The target is a Cupin domain-containing protein from unclassified Bradyrhizobium.

Target sequence: MQQAVRDSSRIYEVERRSYYAARPGFRIAEMQISPTQCVPWHHHNEVQDTFYVISGKIRVTTRDPDEEVCLSVGQTYAVRPGRPHRVTNAGDSSAVFLVLQGLGDYDFVGLS

Starting nanobody, numbered sequentially along its chain: EVQLVESGGGLVQAGGSLRLSCVASGITSGEFQGAWYRQPPGNERDWVATILGSETDYADSVKGRFTVSRDNAKNTLYLQMNSLEPEDTATYYCWDVEPQIWGQGTLVTVSS

Predicted starting complex, target first:
């Protein structure tokens, strides 16, 4: 079982990450990933991830239960605390999306 | 791991100025994004100022007197405090948006 990490920027790379809002216990990030970049399999102990697509397409893959959801512009999907998931680019150009994270202390628990 | 160290606190007369610094080590996101909070003696920790990307925001009680800024080359946030009042007396804390951690604080005492 991998240890929780508070700074996920050491785990994976993105083209851009910026923040619209951040307070202890929640944040709203904008992320941009290339067609080959991904957020690898992980879960959060306390926060829910909520995705909102700004441009391009993303694919959110989960376990418990196993699901795969493709999101295009304006679509949303939420992943409850503890639920393993992965985010990949579902198109051939950069994807831009919001990640709303909270409430709770942020961590990143990788799945190997 | 990211660690934050605040400095620049001290005793200052009302109407004076002080510049606080918060040096971060271990940042891998390329830009220090964060906030300043303060805890007056016997009170809760209150939000003071936030810098996210190019956007800054301030608590009403400090607006026009305090300026938050960043030097990415030094991984440092600053809080320039002008026109200090006795009510500004507090321990000032730096907070990093990712990984959502606090510094240990620096005491500011404003005498009348």

All structures and binding effects here are computed predictions, and none comes from an experiment.

## Design 1

Q: Binder T28, in CDR1, has no steady contact with the target, while L52, in CDR2, rests against target A21. Could T28N with L52I boost predicted binding?

A: No, the pair is predicted to reduce binding, so the starting design remains the baseline. No reliable bound structure emerges to explain why. Isoleucine branches closer to the backbone than leucine and may fit less well, but either edit could be responsible.

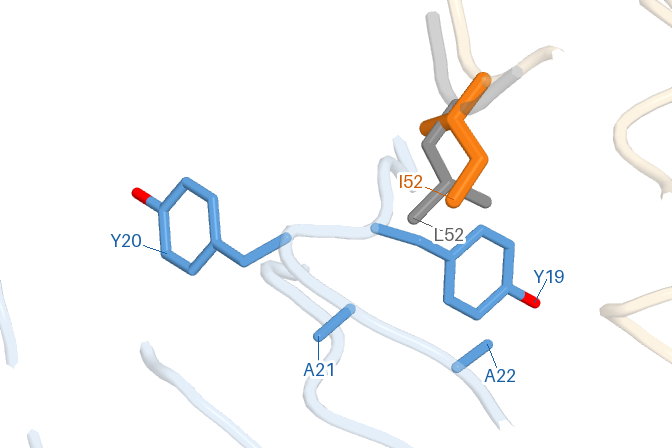
L52I beside target Y19, A21 and A22, with the old side chain gray, the new one orange and target residues blue. The close-ups each come from a single predicted structure, whose polar contacts are dashed; the text follows the consensus of the predictions, so the two can differ.

## Design 2

Q: In CDR3, binder V97 touches target Y19 and A22, and its backbone hydrogen-bonds to target R27. Binder E98 lies against target Y19 and hydrogen-bonds to it, close to the like charge of target D7. Might V97F with E98N be expected to bind more poorly?

A: Yes, much poorer binding is expected, and the binder cannot be placed with confidence. A phenyl ring may crowd the space valine fills, and asparagine removes a negative charge near target arginines.

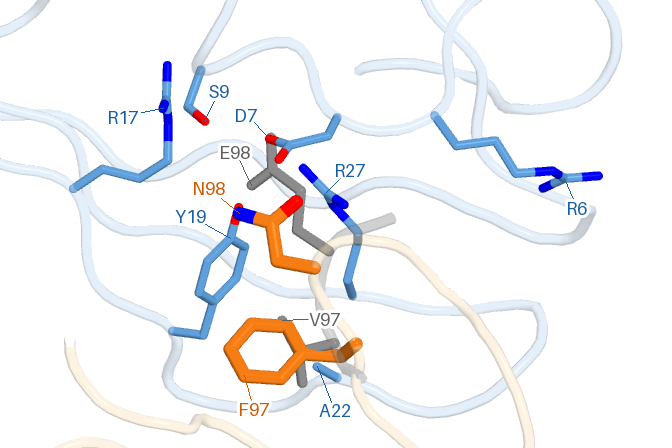
V97F and E98N with target D7, R17, Y19, A22 and R27.

## Design 3

Q: Binder W95 covers target A22, R23 and P24, and binder Q100, also in CDR3, leans on target Y106. Is W95L with Q100I predicted to strengthen or weaken binding?

A: It is predicted to weaken it greatly, leaving no dependable pose. Leucine offers less surface than tryptophan's flat rings, and isoleucine lacks glutamine's polar amide. Either loss could matter.

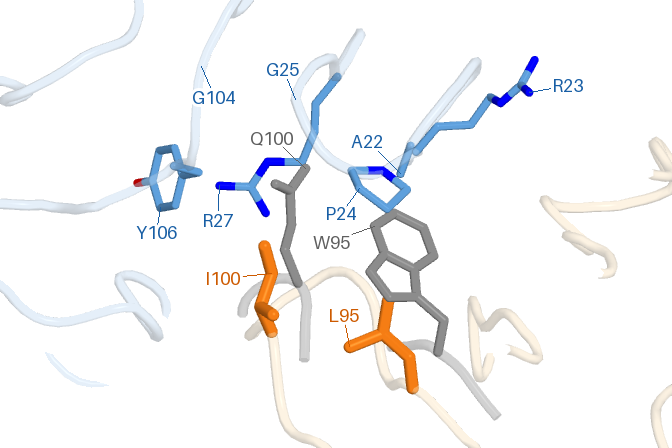
W95L and Q100I with target A22, R23, P24 and Y106.

## Design 4

Q: T28A trims a binder threonine that makes no lasting target contact. Where does this design stand relative to the baseline?

A: About level in predicted binding, and the edit is not kept. Alanine makes no lasting contact either, which suggests that the threonine side chain contributes little in this pose.

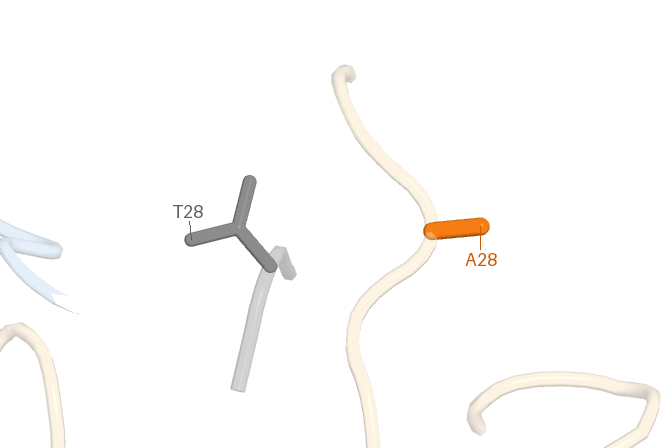
T28A, with the old binder laid onto the new pose and no target residue near enough to draw.

## Design 5

Q: Binder G26, in CDR1, only grazes target R10, while binder W95 spans target A22, R23 and P24. Could G26Q with W95T boost predicted binding?

A: No, binding is expected to drop sharply, and the new contacts cannot be assigned. Small, polar threonine is probably a poor substitute for a broad aromatic surface. This agrees with design 3, although G26Q may share the blame.

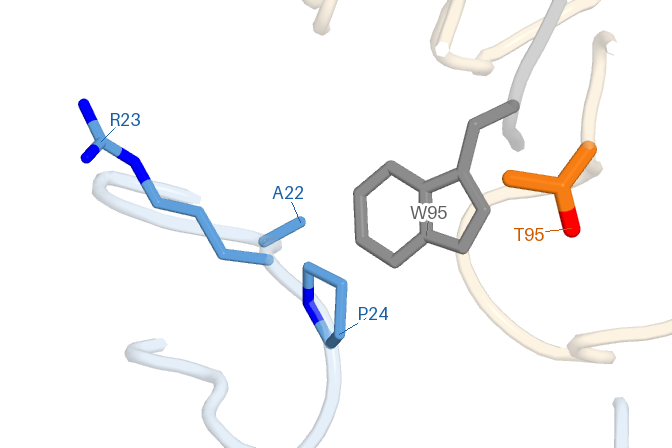
W95T beside target A22, R23 and P24.

## Design 6

Q: G26S replaces the binder glycine that brushes target R10, and I27P replaces a neighbor with no stable target contact. Might this design be expected to bind more poorly?

A: No, it is expected to bind better, and both edits enter the baseline. Binder S26 hydrogen-bonds to target R10, and the backbone of binder Q100 gains a hydrogen bond to target R6. Binder P27 has no stable contact, but its ring may stiffen CDR1 in a useful shape. The separate contributions are unknown.

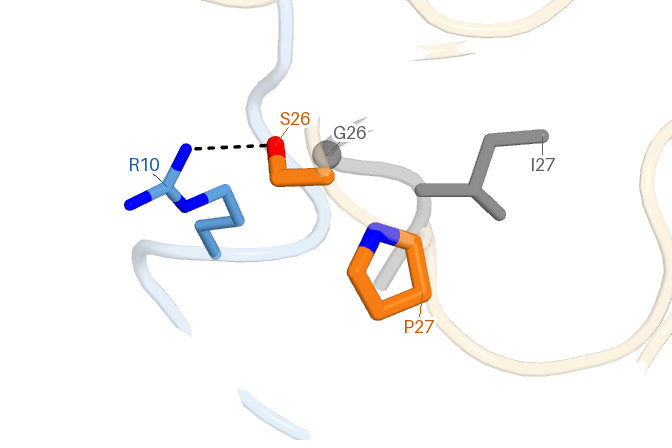
G26S and I27P with target R10.

## Design 7

Q: Binder Q100 now sits against target Y106, hydrogen-bonds to the backbone of target G25, and uses its own backbone to bond to target R6. Is Q100F predicted to strengthen or weaken binding?

A: It is predicted to weaken it severely, with no trustworthy pose. Although phenylalanine might seem a good partner for tyrosine, its ring is bulky and cannot replace the amide's hydrogen bonding. The site appears to prefer a slender polar group.

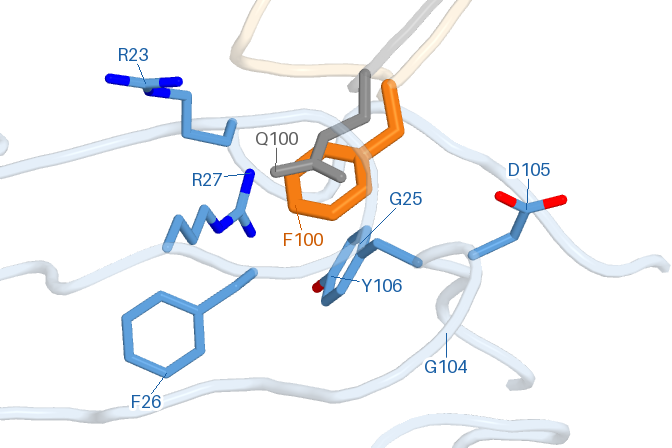
Q100F among target R23, G25, R27 and Y106.

## Design 8

Q: Q100D changes the same binder glutamine beside target G25 and Y106, and I101W enlarges a CDR3 residue that touches target R6. Where does this pair stand against the baseline?

A: Behind it in predicted binding. Binder D100 keeps contact with target R6 and Y106, but bonds to the backbone of Y106 instead of G25. Binder W101 still meets target R6, while binder E98 loses a backbone hydrogen bond to target R27. The shorter acid or the larger ring may pull CDR3 out of position.

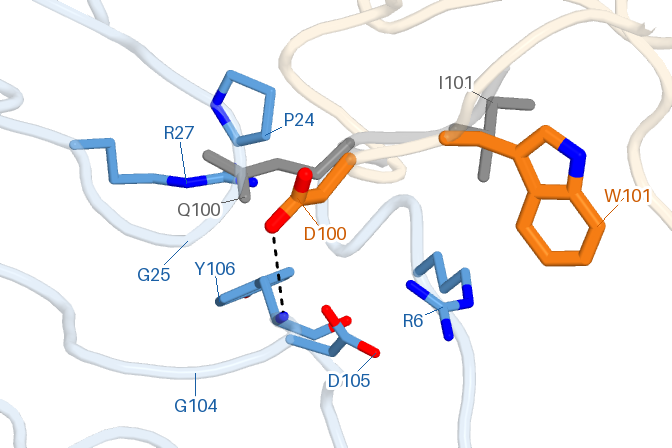
Q100D and I101W with target R6, G25, R27 and Y106.

## Design 9

Q: In the baseline, binder T28 skims target D7 and S9, and binder L52 lies against target Y19 and A21. Could T28H with L52K boost predicted binding?

A: No, the pair is predicted to reduce binding a great deal, and no clear pose is found. Lysine would bring a charge to a largely nonpolar patch, a plausible cost, though the histidine is not ruled out.

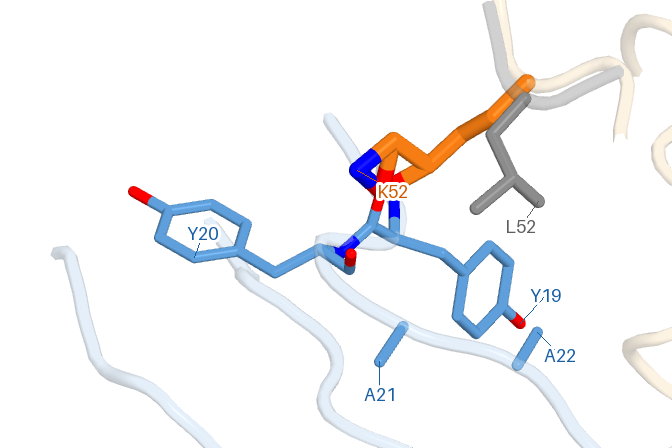
L52K beside target Y19, Y20, A21 and A22.

## Design 10

Q: Binder E98 forms a salt bridge with target R17, touches and hydrogen-bonds to target Y19, and bonds through its backbone to target R27, all near the negative target D7. Might the E98D design, with its shorter acid, be expected to bind more poorly?

A: No, it is expected to bind far better, and E98D joins the baseline. Binder D98 still bonds to target Y19 and now nestles against target D7 and S8, hydrogen-bonding to the side chain and backbone of S8.

The pose also shifts. Target R6 loses backbone hydrogen bonds from binder P99 and Q100 and contact with binder I101, but gains contact with binder V2 and a bond from the backbone of binder S26. Binder P27 reaches target Q3. The shorter side chain seems to permit a better overall fit, despite the nearby like charge and the lost salt bridge.

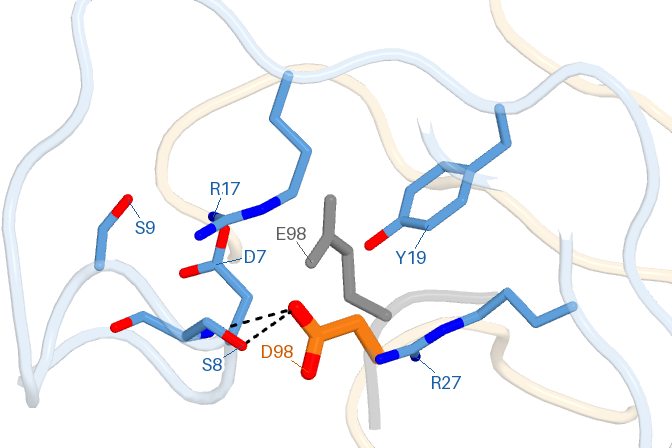
E98D with target D7, S8, R17, Y19 and R27.

## Design 11

Q: Binder F32, in CDR1, makes only glancing contact with target R6. Is F32G predicted to strengthen or weaken binding?

A: It is predicted to weaken it greatly. Glycine has no steady target contact, and the newly gained contacts of binder V2, S26 and P27 disappear. Binder W47 gains contact with target R23 and binder D98 a salt bridge with target R27, but these do not compensate. The ring probably supports the shape of CDR1, so it can matter while hardly touching the target.

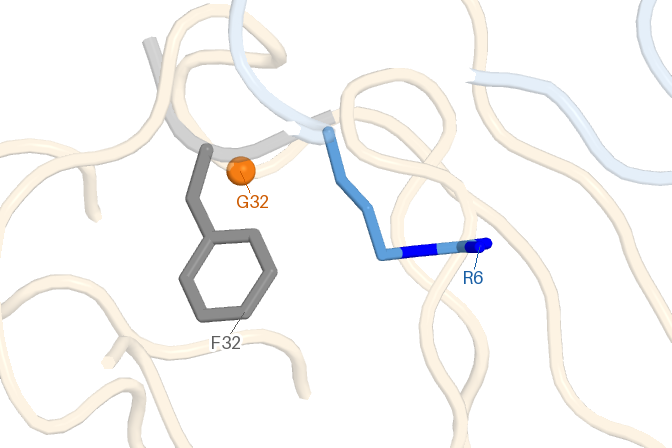
F32G beside target R6.

## Design 12

Q: F32W enlarges that binder ring at the edge of target R6, and Q33D changes its neighbor, which rests on target Y19. Where does this design stand relative to the baseline?

A: Ahead in predicted binding, and both edits are carried forward. Binder W32 now presses against target R6, as does binder D96, while binder D33 stays on target Y19. Binder W47 meets target R23, and binder D98 forms a salt bridge with target R27. Binder T28 and L52 lose contact with target R6 and A22, respectively.

Tryptophan's broad face suits arginine's flat, charged end and may explain the gain, but its effect is not separated from that of Q33D.

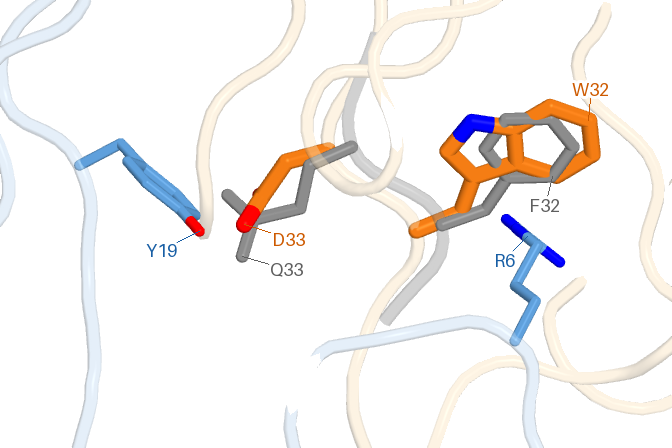
F32W and Q33D with target R6 and Y19.

## Design 13

Q: Binder L52 still contacts target Y19 and A21. Could L52H boost predicted binding?

A: No, binding is expected to fall steeply. Histidine touches target Y19 and hydrogen-bonds to its backbone, but gives up target A21. Binder D33 also loses target Y19, while binder P27 gains target A4. The new hydrogen bond apparently cannot repay the loss of leucine's nonpolar fit.

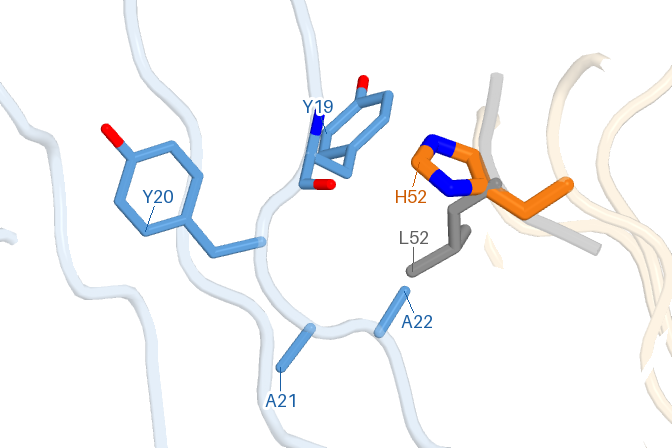
L52H beside target Y19, Y20, A21 and A22.

## Design 14

Q: Binder G30, in CDR1, has no persistent target contact. Might G30S be expected to bind more poorly?

A: No, similar binding is expected, and the baseline is unchanged. The serine just brushes target D7, and binder T28 gains a hydrogen bond to that residue. Such polar contacts may do little more than replace bonds to water.

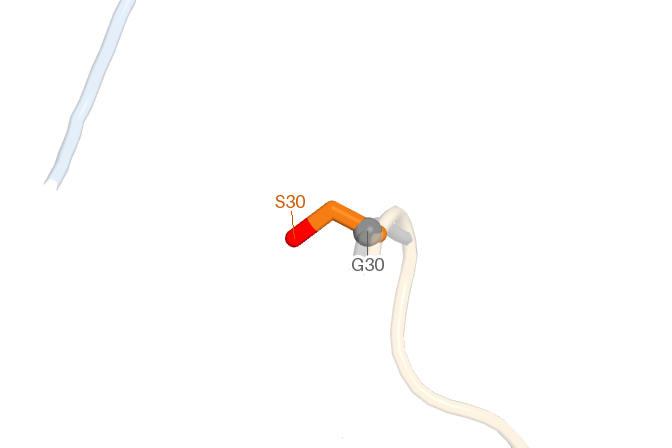
G30S, with no target residue close enough to be drawn.

## Design 15

Q: Binder P27 now touches target Q3 and V5 and shares a backbone-to-backbone hydrogen bond with target R6. Binder Q100 bonds to the backbone of target R23 and G25 and lies against target Y106. Is P27I with Q100F predicted to strengthen or weaken binding?

A: It is predicted to weaken it sharply, and the pose is uncertain. Q100F alone is very costly in design 7 and may suffice here, so the result says little about the proline.

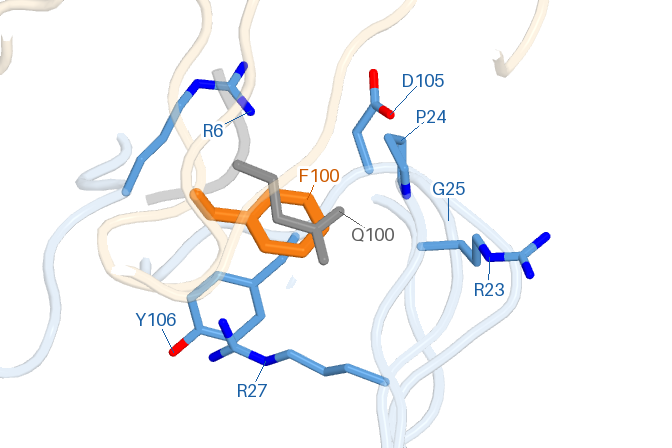
Q100F with target R6, R23, G25 and Y106.

## Design 16

Q: In CDR3, binder D96 forms a salt bridge with target R6. Binder D98 forms another with target R27, touches target D7 and hydrogen-bonds to target S8 and Y19. Where does D96G with D98S stand against the baseline?

A: Far behind in predicted binding. Binder G96 makes no steady contact, and binder S98 hydrogen-bonds to target Y19 and R27 but misses target S8. Binder V2, S26 and P27 lose contacts near the target's N-terminus, although binder P99 and Q100 gain others. Removing both acids probably loosens the hold on the target arginines.

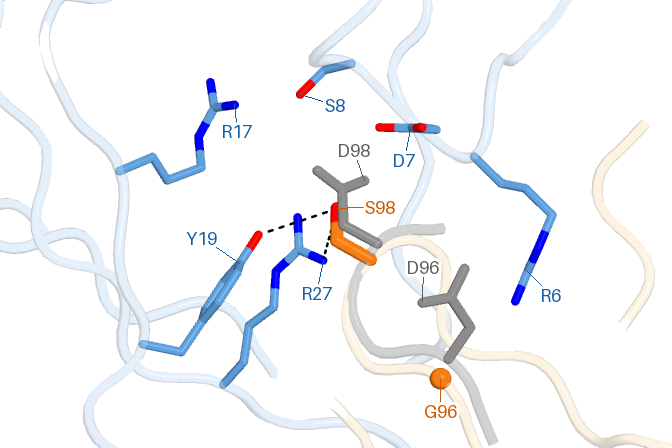
D96G and D98S with target R6, D7, S8, Y19 and R27.

## Design 17

Q: Binder W95 lies across target A22, R23 and P24, while binder D98 engages target D7, S8, Y19 and R27. Could W95H with D98W boost predicted binding?

A: No, the pair is predicted to reduce binding greatly, with no reliable structure to inspect. Histidine shrinks a broad contact surface, and tryptophan puts bulk where a compact acid fits. Either could account for the loss.

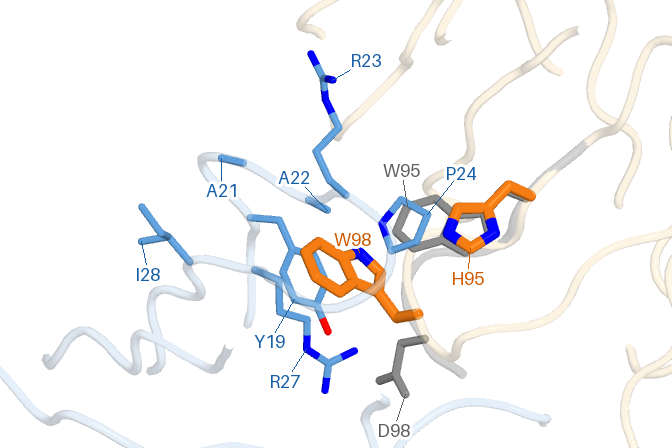
W95H and D98W, laid onto the earlier design's pose, with target Y19, A22, R23, P24 and R27.

## What the predictions favor

The best design overall is design 12, which carries G26S, I27P, F32W, Q33D and E98D. It is predicted to bind far better than the start, and its interface is modelled with confidence.

Final sequence: EVQLVESGGGLVQAGGSLRLSCVASSPTSGEWDGAWYRQPPGNERDWVATILGSETDYADSVKGRFTVSRDNAKNTLYLQMNSLEPEDTATYYCWDVDPQIWGQGTLVTVSS

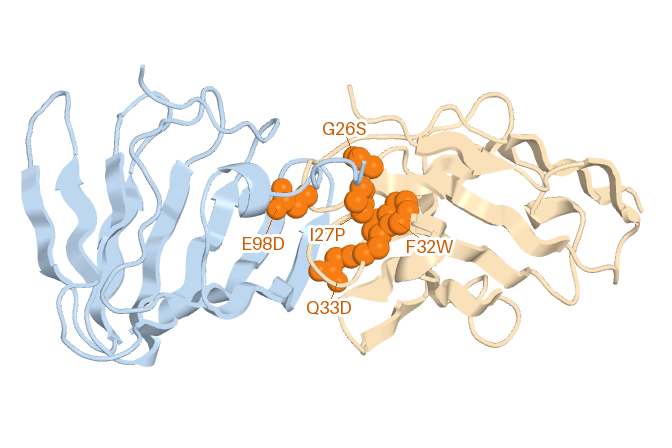
The whole final complex, with the target pale blue, the binder pale orange and side chains that differ from the start as orange spheres.

The predictions favor a binder that surrounds target R6 and follows the N-terminal segment around it. Binder V2, S26, P27, S29, D96 and P99 do this, together with a large aromatic residue at position 32. The clearest gain from a single edit is the short acid at binder position 98, which in the final design links target S8, Y19 and R27.

Along target Y19 to P24, the predictions favor well-fitted nonpolar surfaces: leucine at binder position 52 and, on the evidence of paired edits only, tryptophan at 95 and valine at 97. Binder framework residues Y37, W47 and W102 also contact this stretch but are untested. At binder position 100, glutamine is favored, probably because it reaches the target backbone while lying against target Y106.

The changes to avoid are glycine at binder position 32, histidine at 52 and phenylalanine at 100, each predicted to be very costly alone. Shrinking binder W95 or removing the acids at 96 and 98 also looks unfavorable, though those edits are never tested singly.